# Fitting a nanobody to a helical face of a PIN domain protein

Burying a hydrophobic surface is usually favorable, but burying a charge without a partner is costly. The site considered here, on a PIN domain-containing protein from an unclassified Nitratiruptor, posed both issues at once: its helices mixed aromatic and aliphatic side chains with lysines and acidic groups. All structures and binding effects described here were computed, and none was measured.

Target sequence: MQNQKFSNTVYFDTNIVMDILDNKRTGHKEVFKLLELLFSKNIKILISEDMLSTIYYLVKDKEKVLKFFEVILNDWIVVPFEKEIIKKAIKISLEKSVDFEDVLQCLCAKKYNCIALITCDKKFIDCGVRIADYDEAIHLLTKY

Starting nanobody: EVQLVESGGGLVQAGGSLRLSCVASGITLSKYVNAWYRQPPGNERDWVATIMRDFPDYADSVKGRFTVSRDNAKNTLYLQMNSLEPEDTATYYCWDGRYDIWGQGTLVTVSS

Here is the predicted structure of the unmutated complex.
Amino acid sequence: MQNQKFSNTVYFDTNIVMDILDNKRTGHKEVFKLLELLFSKNIKILISEDMLSTIYYLVKDKEKVLKFFEVILNDWIVVPFEKEIIKKAIKISLEKSVDFEDVLQCLCAKKYNCIALITCDKKFIDCGVRIADYDEAIHLLTKY
Amino acid sequence: EVQLVESGGGLVQAGGSLRLSCVASGITLSKYVNAWYRQPPGNERDWVATIMRDFPDYADSVKGRFTVSRDNAKNTLYLQMNSLEPEDTATYYCWDGRYDIWGQGTLVTVSS
Repeated sequence: MQNQKFSNTVYFDTNIVMDILDNKRTGHKEVFKLLELLFSKNIKILISEDMLSTIYYLVKDKEKVLKFFEVILNDWIVVPFEKEIIKKAIKISLEKSVDFEDVLQCLCAKKYNCIALITCDKKFIDCGVRIADYDEAIHLLTKY
Repeated sequence: EVQLVESGGGLVQAGGSLRLSCVASGITLSKYVNAWYRQPPGNERDWVATIMRDFPDYADSVKGRFTVSRDNAKNTLYLQMNSLEPEDTATYYCWDGRYDIWGQGTLVTVSS
């Protein structure tokens, strides 16, 4: 199956998306600054499909979440994991005792050649894609 | 000159309504992310509402009573405030995400 390539994308970690939806999170204001920069630079946001079910589970206001999904489906790129990514993530997680979901996200970002995976998790794994928090992402993408 | 100018604030009785406007001049208001914040007397600035594209979101304390909207043709962001309570008393600030700039604020005072 042919790899899809999208020009100029970043991958959002689940917690970055939660920063949009939950005003009590410390990254709430910072995520909107990043969203504006991405929009101004025509850089697309990519996430995996499994994230939709995770977000729906985590957010109490289910109607808000579904309306949010309707909006992002017009702009954001939502892709599946495929069996190859899942198999590789299982192997890495078992061998290195790392978070399976983090490995899935990182491998997804790598497969689609994302400029960076955005996360504030300082312990996020290295799978060969650039990892950036809000400050690092803004610095990187302002020059892009 | 780039600025955001809020208007529509004032004194209102509890249960009343106000519509705040934020007009951008010298720039085009963002088509992606805009927000309203408020600063109650003696307190920190609190988030009130955000509009991301066509997706509005609200602080729990104002949900169901306030409505954020944006009219890009008029270069204006709005906040419709209904069923106002004394706890809504604050200076309200408009924020434009594209330029990361704030207006100078409009005072809303809700009397009991």

Residues are numbered sequentially along each chain, without an antibody numbering scheme. Every edit was in the nanobody, and residues of the other chain are marked as the target's. Each variant was built from the current lead, initially the starting nanobody, and compared with it.

## The three binding loops

Arg53Gly + Phe55Leu, both in CDR2, gave a far poorer predicted binder, with no reliable placement on the target. Arg53 had formed a salt bridge with target Asp75, while Phe55 lay against target Leu21, Phe68, Val71 and neighboring lysines. Removing a charge and shrinking a hydrophobic side chain could each have contributed.

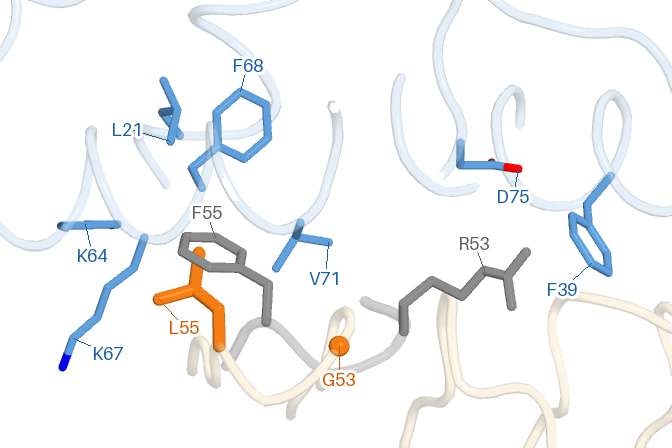
Phe55Leu and Arg53Gly near target Phe68, Val71 and Asp75, with old side chains gray, new ones orange and target residues blue. These views use one predicted model apiece and draw its polar contacts as dashes; a bond that most other predictions lack is treated as absent in the text.

Met52Trp + Tyr99His was predicted to impair binding. In CDR2, Met52 had contacted target Phe68, and tryptophan also reached target Phe32, Leu35, Val71, Ile72 and Trp76. However, the nanobody's Phe55 lost target Val71, suggesting that the large indole displaced its neighbors. CDR3 position 99 had no consistent contact in either form.

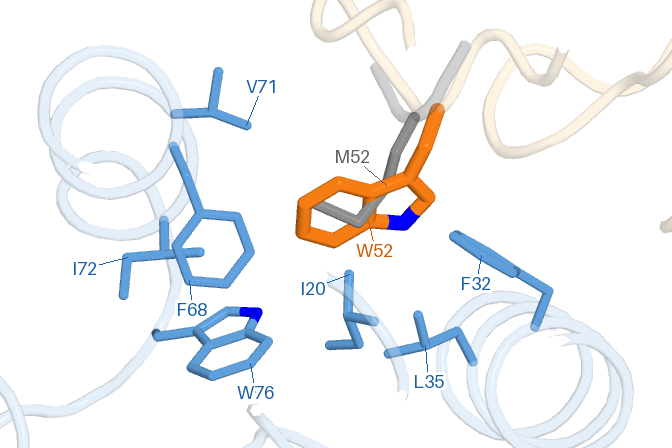
Met52Trp among target Phe32, Leu35, Phe68 and Trp76.

With Ser30Tyr + Tyr32Trp in CDR1, predicted affinity decreased sharply, and the complex could not be modelled with confidence. Ser30 had hydrogen-bonded to target Glu36, and Tyr32 had rested against target Leu35, Glu36 and Phe39. The added bulk may have been too much for this surface.

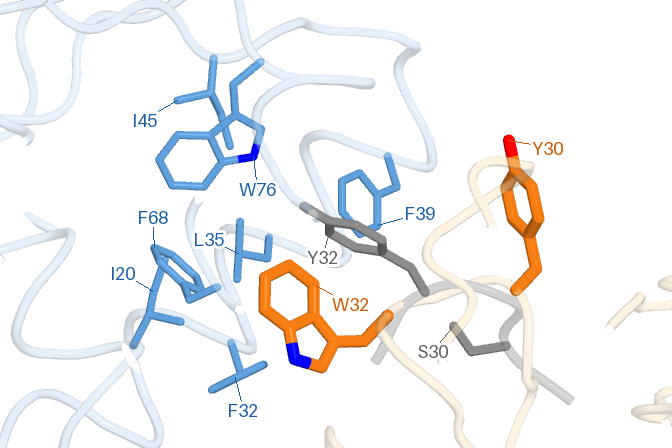
Tyr32Trp and Ser30Tyr near target Leu35, Phe39 and Trp76.

Gly97Arg + Arg98Asn in CDR3 was much less likely to bind, by the model, and had no dependable binding geometry. Gly97 had grazed target Glu36, to which the backbone of Arg98 was hydrogen-bonded. A long arginine may not have fitted where glycine had sat.

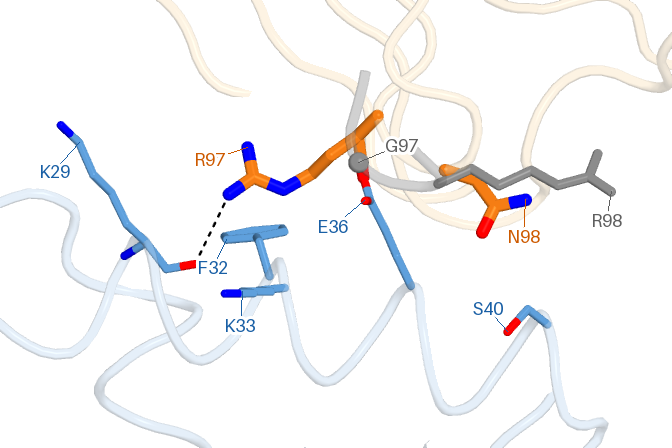
Gly97Arg and Arg98Asn near target Phe32, Lys33 and Glu36.

Phe55Ile + Arg98Trp was also a far poorer predicted binder, again without a trustworthy structure. Branched isoleucine could hardly reproduce the flat ring beside target Phe68 and Val71, although the bulky tryptophan near target Glu36 might equally have been responsible.

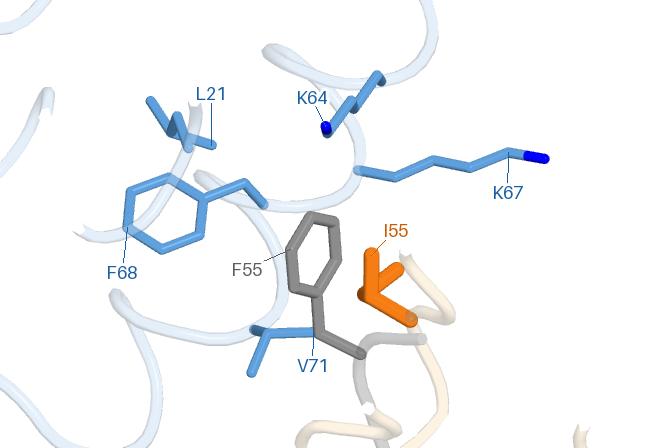
Phe55Ile beside target Leu21, Phe68 and Val71.

Lys31Arg + Gly97Ala was predicted to improve binding and became the current lead. Alanine in CDR3 settled against target Phe32 and Glu36, plausibly filling a small gap. In CDR1, arginine brushed target Glu36 and Phe39, where lysine had made no lasting contact. The nanobody's Tyr32 gained a backbone hydrogen bond to target Glu36 as Arg98 lost one, and its Asp60 lost a salt bridge to target Lys24.

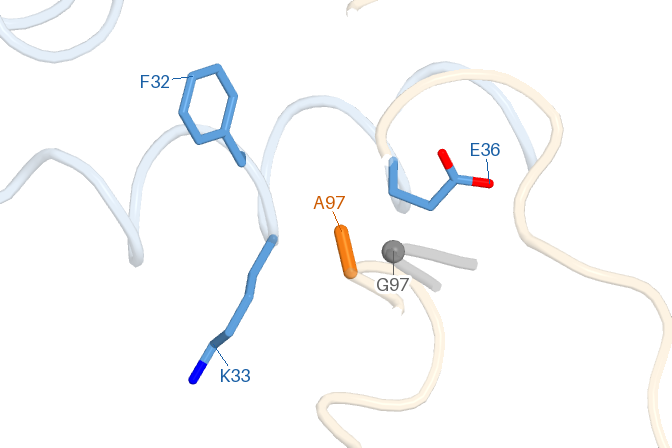
Gly97Ala beside target Phe32, Lys33 and Glu36.

Predicted affinity decreased with Phe55Tyr + Arg98Gly. Tyrosine kept target Lys67, Phe68 and Val71 but lost Leu21 and Lys64, perhaps because its hydroxyl suited the nonpolar recess poorly. Glycine also gave up most of arginine's contact with target Glu36.

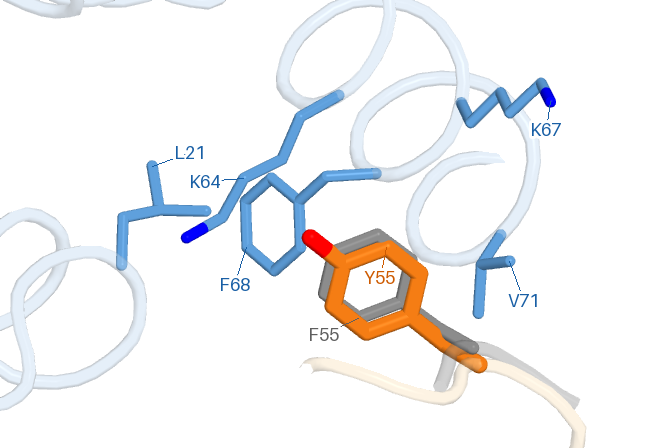
Phe55Tyr among target Leu21, Lys64, Phe68 and Val71.

Val33Thr + Pro56Ile produced a better predicted binder and was carried forward as the current lead. In CDR1, threonine retained valine's contact with target Phe32 and its backbone hydrogen bond to target Glu36, but lost target Leu35. CDR2 position 56 had no steady partner before or after, while the nanobody's Met52 gained target Phe32. These contacts did not clearly explain the gain.

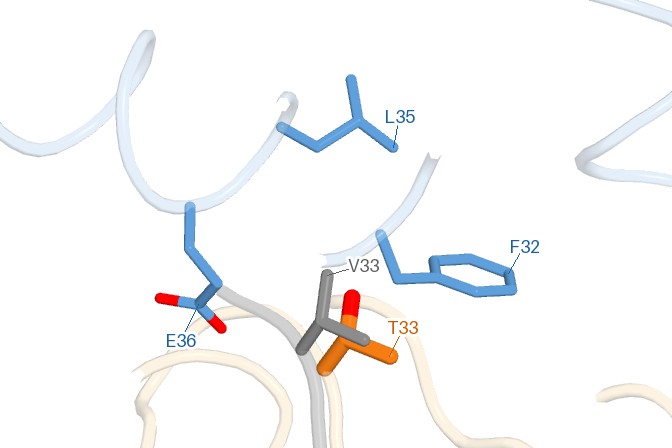
Val33Thr near target Phe32, Leu35 and Glu36.

## The charged rim and its neighbors

Asp54Ser + Arg98Met left predicted affinity essentially unchanged, so the current lead stayed. CDR2 position 54 only skimmed target Val71 in either form. Methionine lay against target Glu36 as arginine had, suggesting that a long, flexible side chain could serve at position 98 without a positive charge.

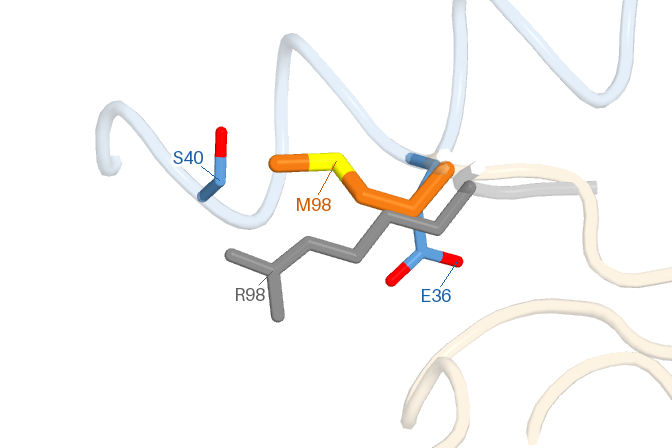
Arg98Met near target Glu36 and Ser40.

Thr50Ile + Asp100Leu was predicted to impair binding severely, and no credible complex emerged. Thr50 in CDR2 had contacted target Phe32, while Asp100 in CDR3 had formed salt bridges with target Lys29 and Lys33. Leucine could not complement those charges, a likely cost, though isoleucine may have added its own.

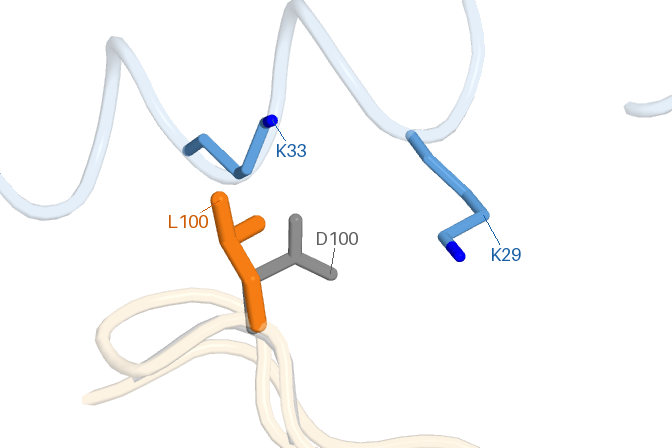
Asp100Leu near target Lys29 and Lys33, with the variant laid onto the earlier design's pose.

Ser30Glu + Arg53Pro was far less likely to bind, by the model. Neither new residue held a contact, so the hydrogen bond to target Glu36 and the salt bridge to target Asp75 both disappeared. The nanobody's Met52 also lost target Phe68, and Phe55 lost target Leu21, as though proline had distorted CDR2.

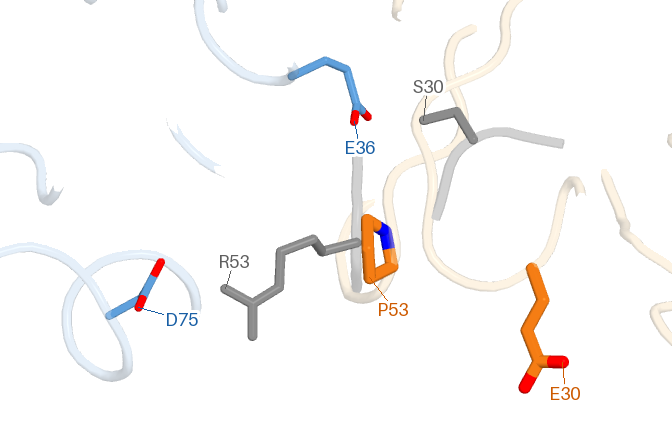
Arg53Pro and Ser30Glu with target Asp75 and Glu36.

Thr33Gly + Asp54Arg yielded a poorer predicted binder. Glycine made only glancing contact with target Phe32 and Glu36, losing threonine's packing and backbone hydrogen bond. Arginine merely brushed target Val71 and Asn74, and probably offered little compensation.

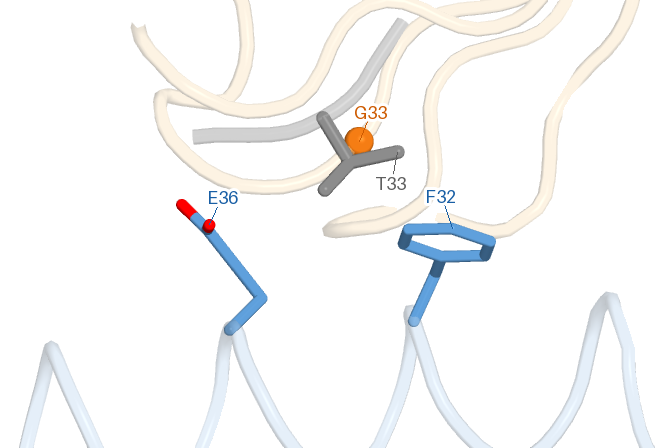
Thr33Gly beside target Phe32 and Glu36.

A large decrease in predicted affinity followed Ser30Asn + Asp100Trp. Asparagine lost the hydrogen bond to target Glu36 and only grazed target Phe39. Tryptophan spread across target Lys29, Glu30 and Lys33, but this broader contact apparently could not replace aspartate's salt bridges.

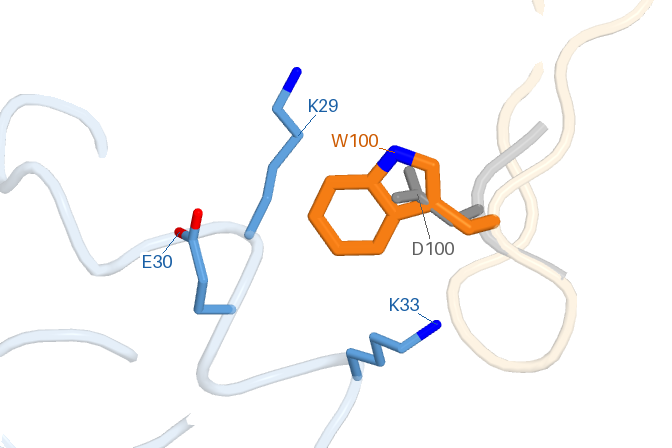
Asp100Trp against target Lys29, Glu30 and Lys33.

Ser30Arg + Tyr32Glu was about as likely to bind as the current lead, by the model, and was not adopted. This was surprising, because arginine found no partner, and glutamate exchanged tyrosine's packing for a like charge near target Glu36. New contacts from the nanobody's Arg31 to target Phe39, and from Thr33 to target Glu36, may have compensated.

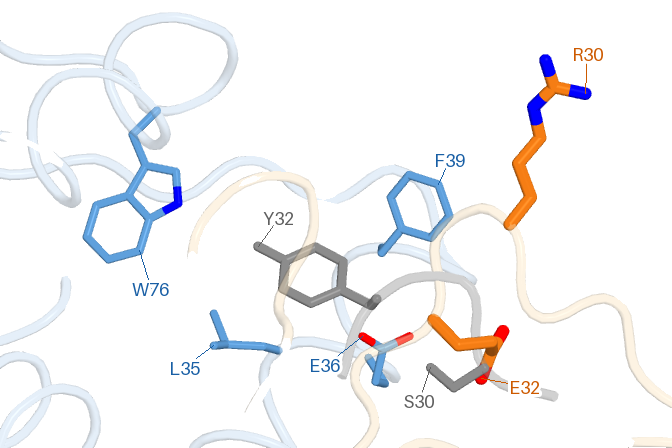
Tyr32Glu and Ser30Arg near target Leu35, Glu36 and Phe39.

## The aromatic patch and its borders

Thr50Lys + Asp100Asn made a much poorer predicted binder whose position on the target was uncertain. Lysine introduced a charge where threonine had met target Phe32, and asparagine removed the charge facing target Lys29 and Lys33. Since both Thr50 edits accompanied an Asp100 edit, their own effects remained unknown.

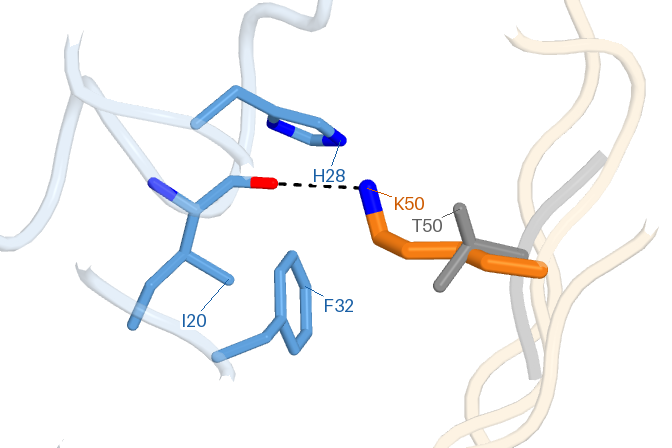
Thr50Lys near target Ile20, His28 and Phe32.

Ser30Asp + Thr33Trp was predicted to impair binding greatly and gave no convincing complex. Thr33 had sat close against target Phe32, with its backbone bonded to target Glu36, probably leaving too little room for an indole. Aspartate at position 30 may also have repelled that glutamate.

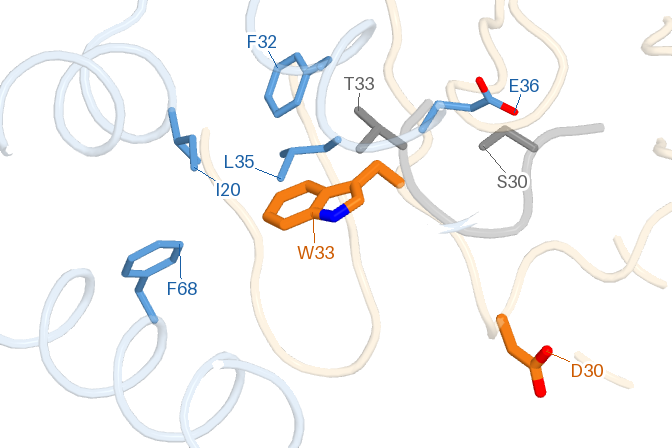
Thr33Trp and Ser30Asp near target Phe32, Leu35 and Glu36.

Predicted affinity decreased steeply with Arg53Lys + Asp57Glu, both in CDR2. Yet lysine preserved the salt bridge to target Asp75, and glutamate preserved the one to target Lys64. The contacts did not account for the loss, but conserving charge was evidently no guarantee of an equivalent result.

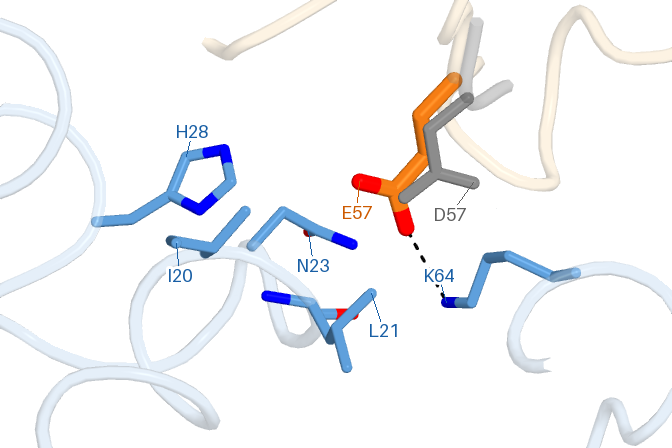
Asp57Glu near target Leu21, Asn23 and Lys64.

Leu29Ser + Met52Phe was a better predicted binder and became the current lead. CDR1 position 29 had no regular contact in either form. Phenylalanine kept methionine's contacts with target Phe32 and Phe68 and added Leu35, while the nanobody's Arg53 gained target Val71. Its ring may have filled the space without the crowding suspected for tryptophan, although the two edits were not tested separately.

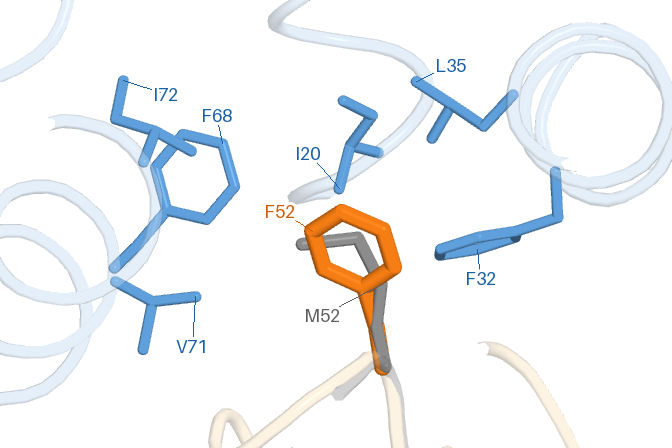
Met52Phe among target Phe32, Leu35 and Phe68.

## The interface as a whole

That last variant was the best overall, a far better predicted binder than the starting nanobody, with a confidently modelled interface. It carried Leu29Ser + Lys31Arg + Val33Thr + Met52Phe + Pro56Ile + Gly97Ala.

Final nanobody: EVQLVESGGGLVQAGGSLRLSCVASGITSSRYTNAWYRQPPGNERDWVATIFRDFIDYADSVKGRFTVSRDNAKNTLYLQMNSLEPEDTATYYCWDARYDIWGQGTLVTVSS

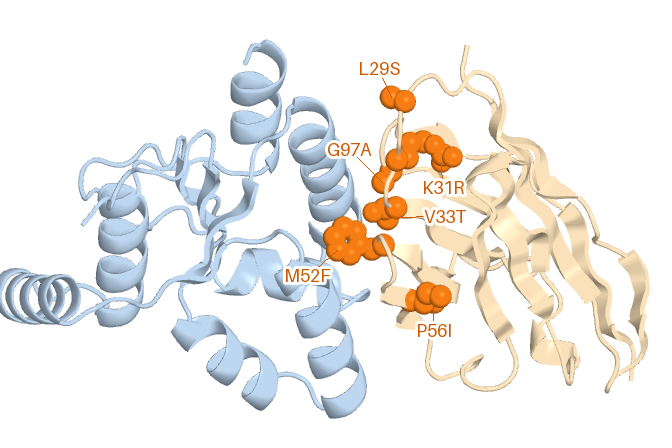
The final complex, with the target pale blue, the nanobody pale orange and side chains that differ from the start shown as orange spheres.

Because edits came in pairs, preferences at single positions remain inferences. The predictions favored phenylalanine at nanobody positions 52 and 55, covering the hydrophobic patch formed by target Leu21, Phe32, Leu35, Phe68 and Val71. Near target Phe32 and Glu36, they favored compact side chains, namely Thr33 and Ala97 alongside the original Thr50, with CDR1 backbone hydrogen bonds to the glutamate.

Around this center, the predictions favored keeping the nanobody's charged partners: Asp100 for target Lys33 and nearby Lys29, Arg53 for target Asp75, and Asp57 for target Lys64. Its Trp95 and framework residues Tyr37 and Trp102 also lay against target Lys29, though they were never varied. Positions 30, 32, 54 and 98 tolerated some substitutions.

The changes to avoid, on these predictions, were bulky side chains at positions 33 and 97, glycine at 33, tryptophan at 52, replacement of Phe55 or Arg53, and loss of the negative charge at 100.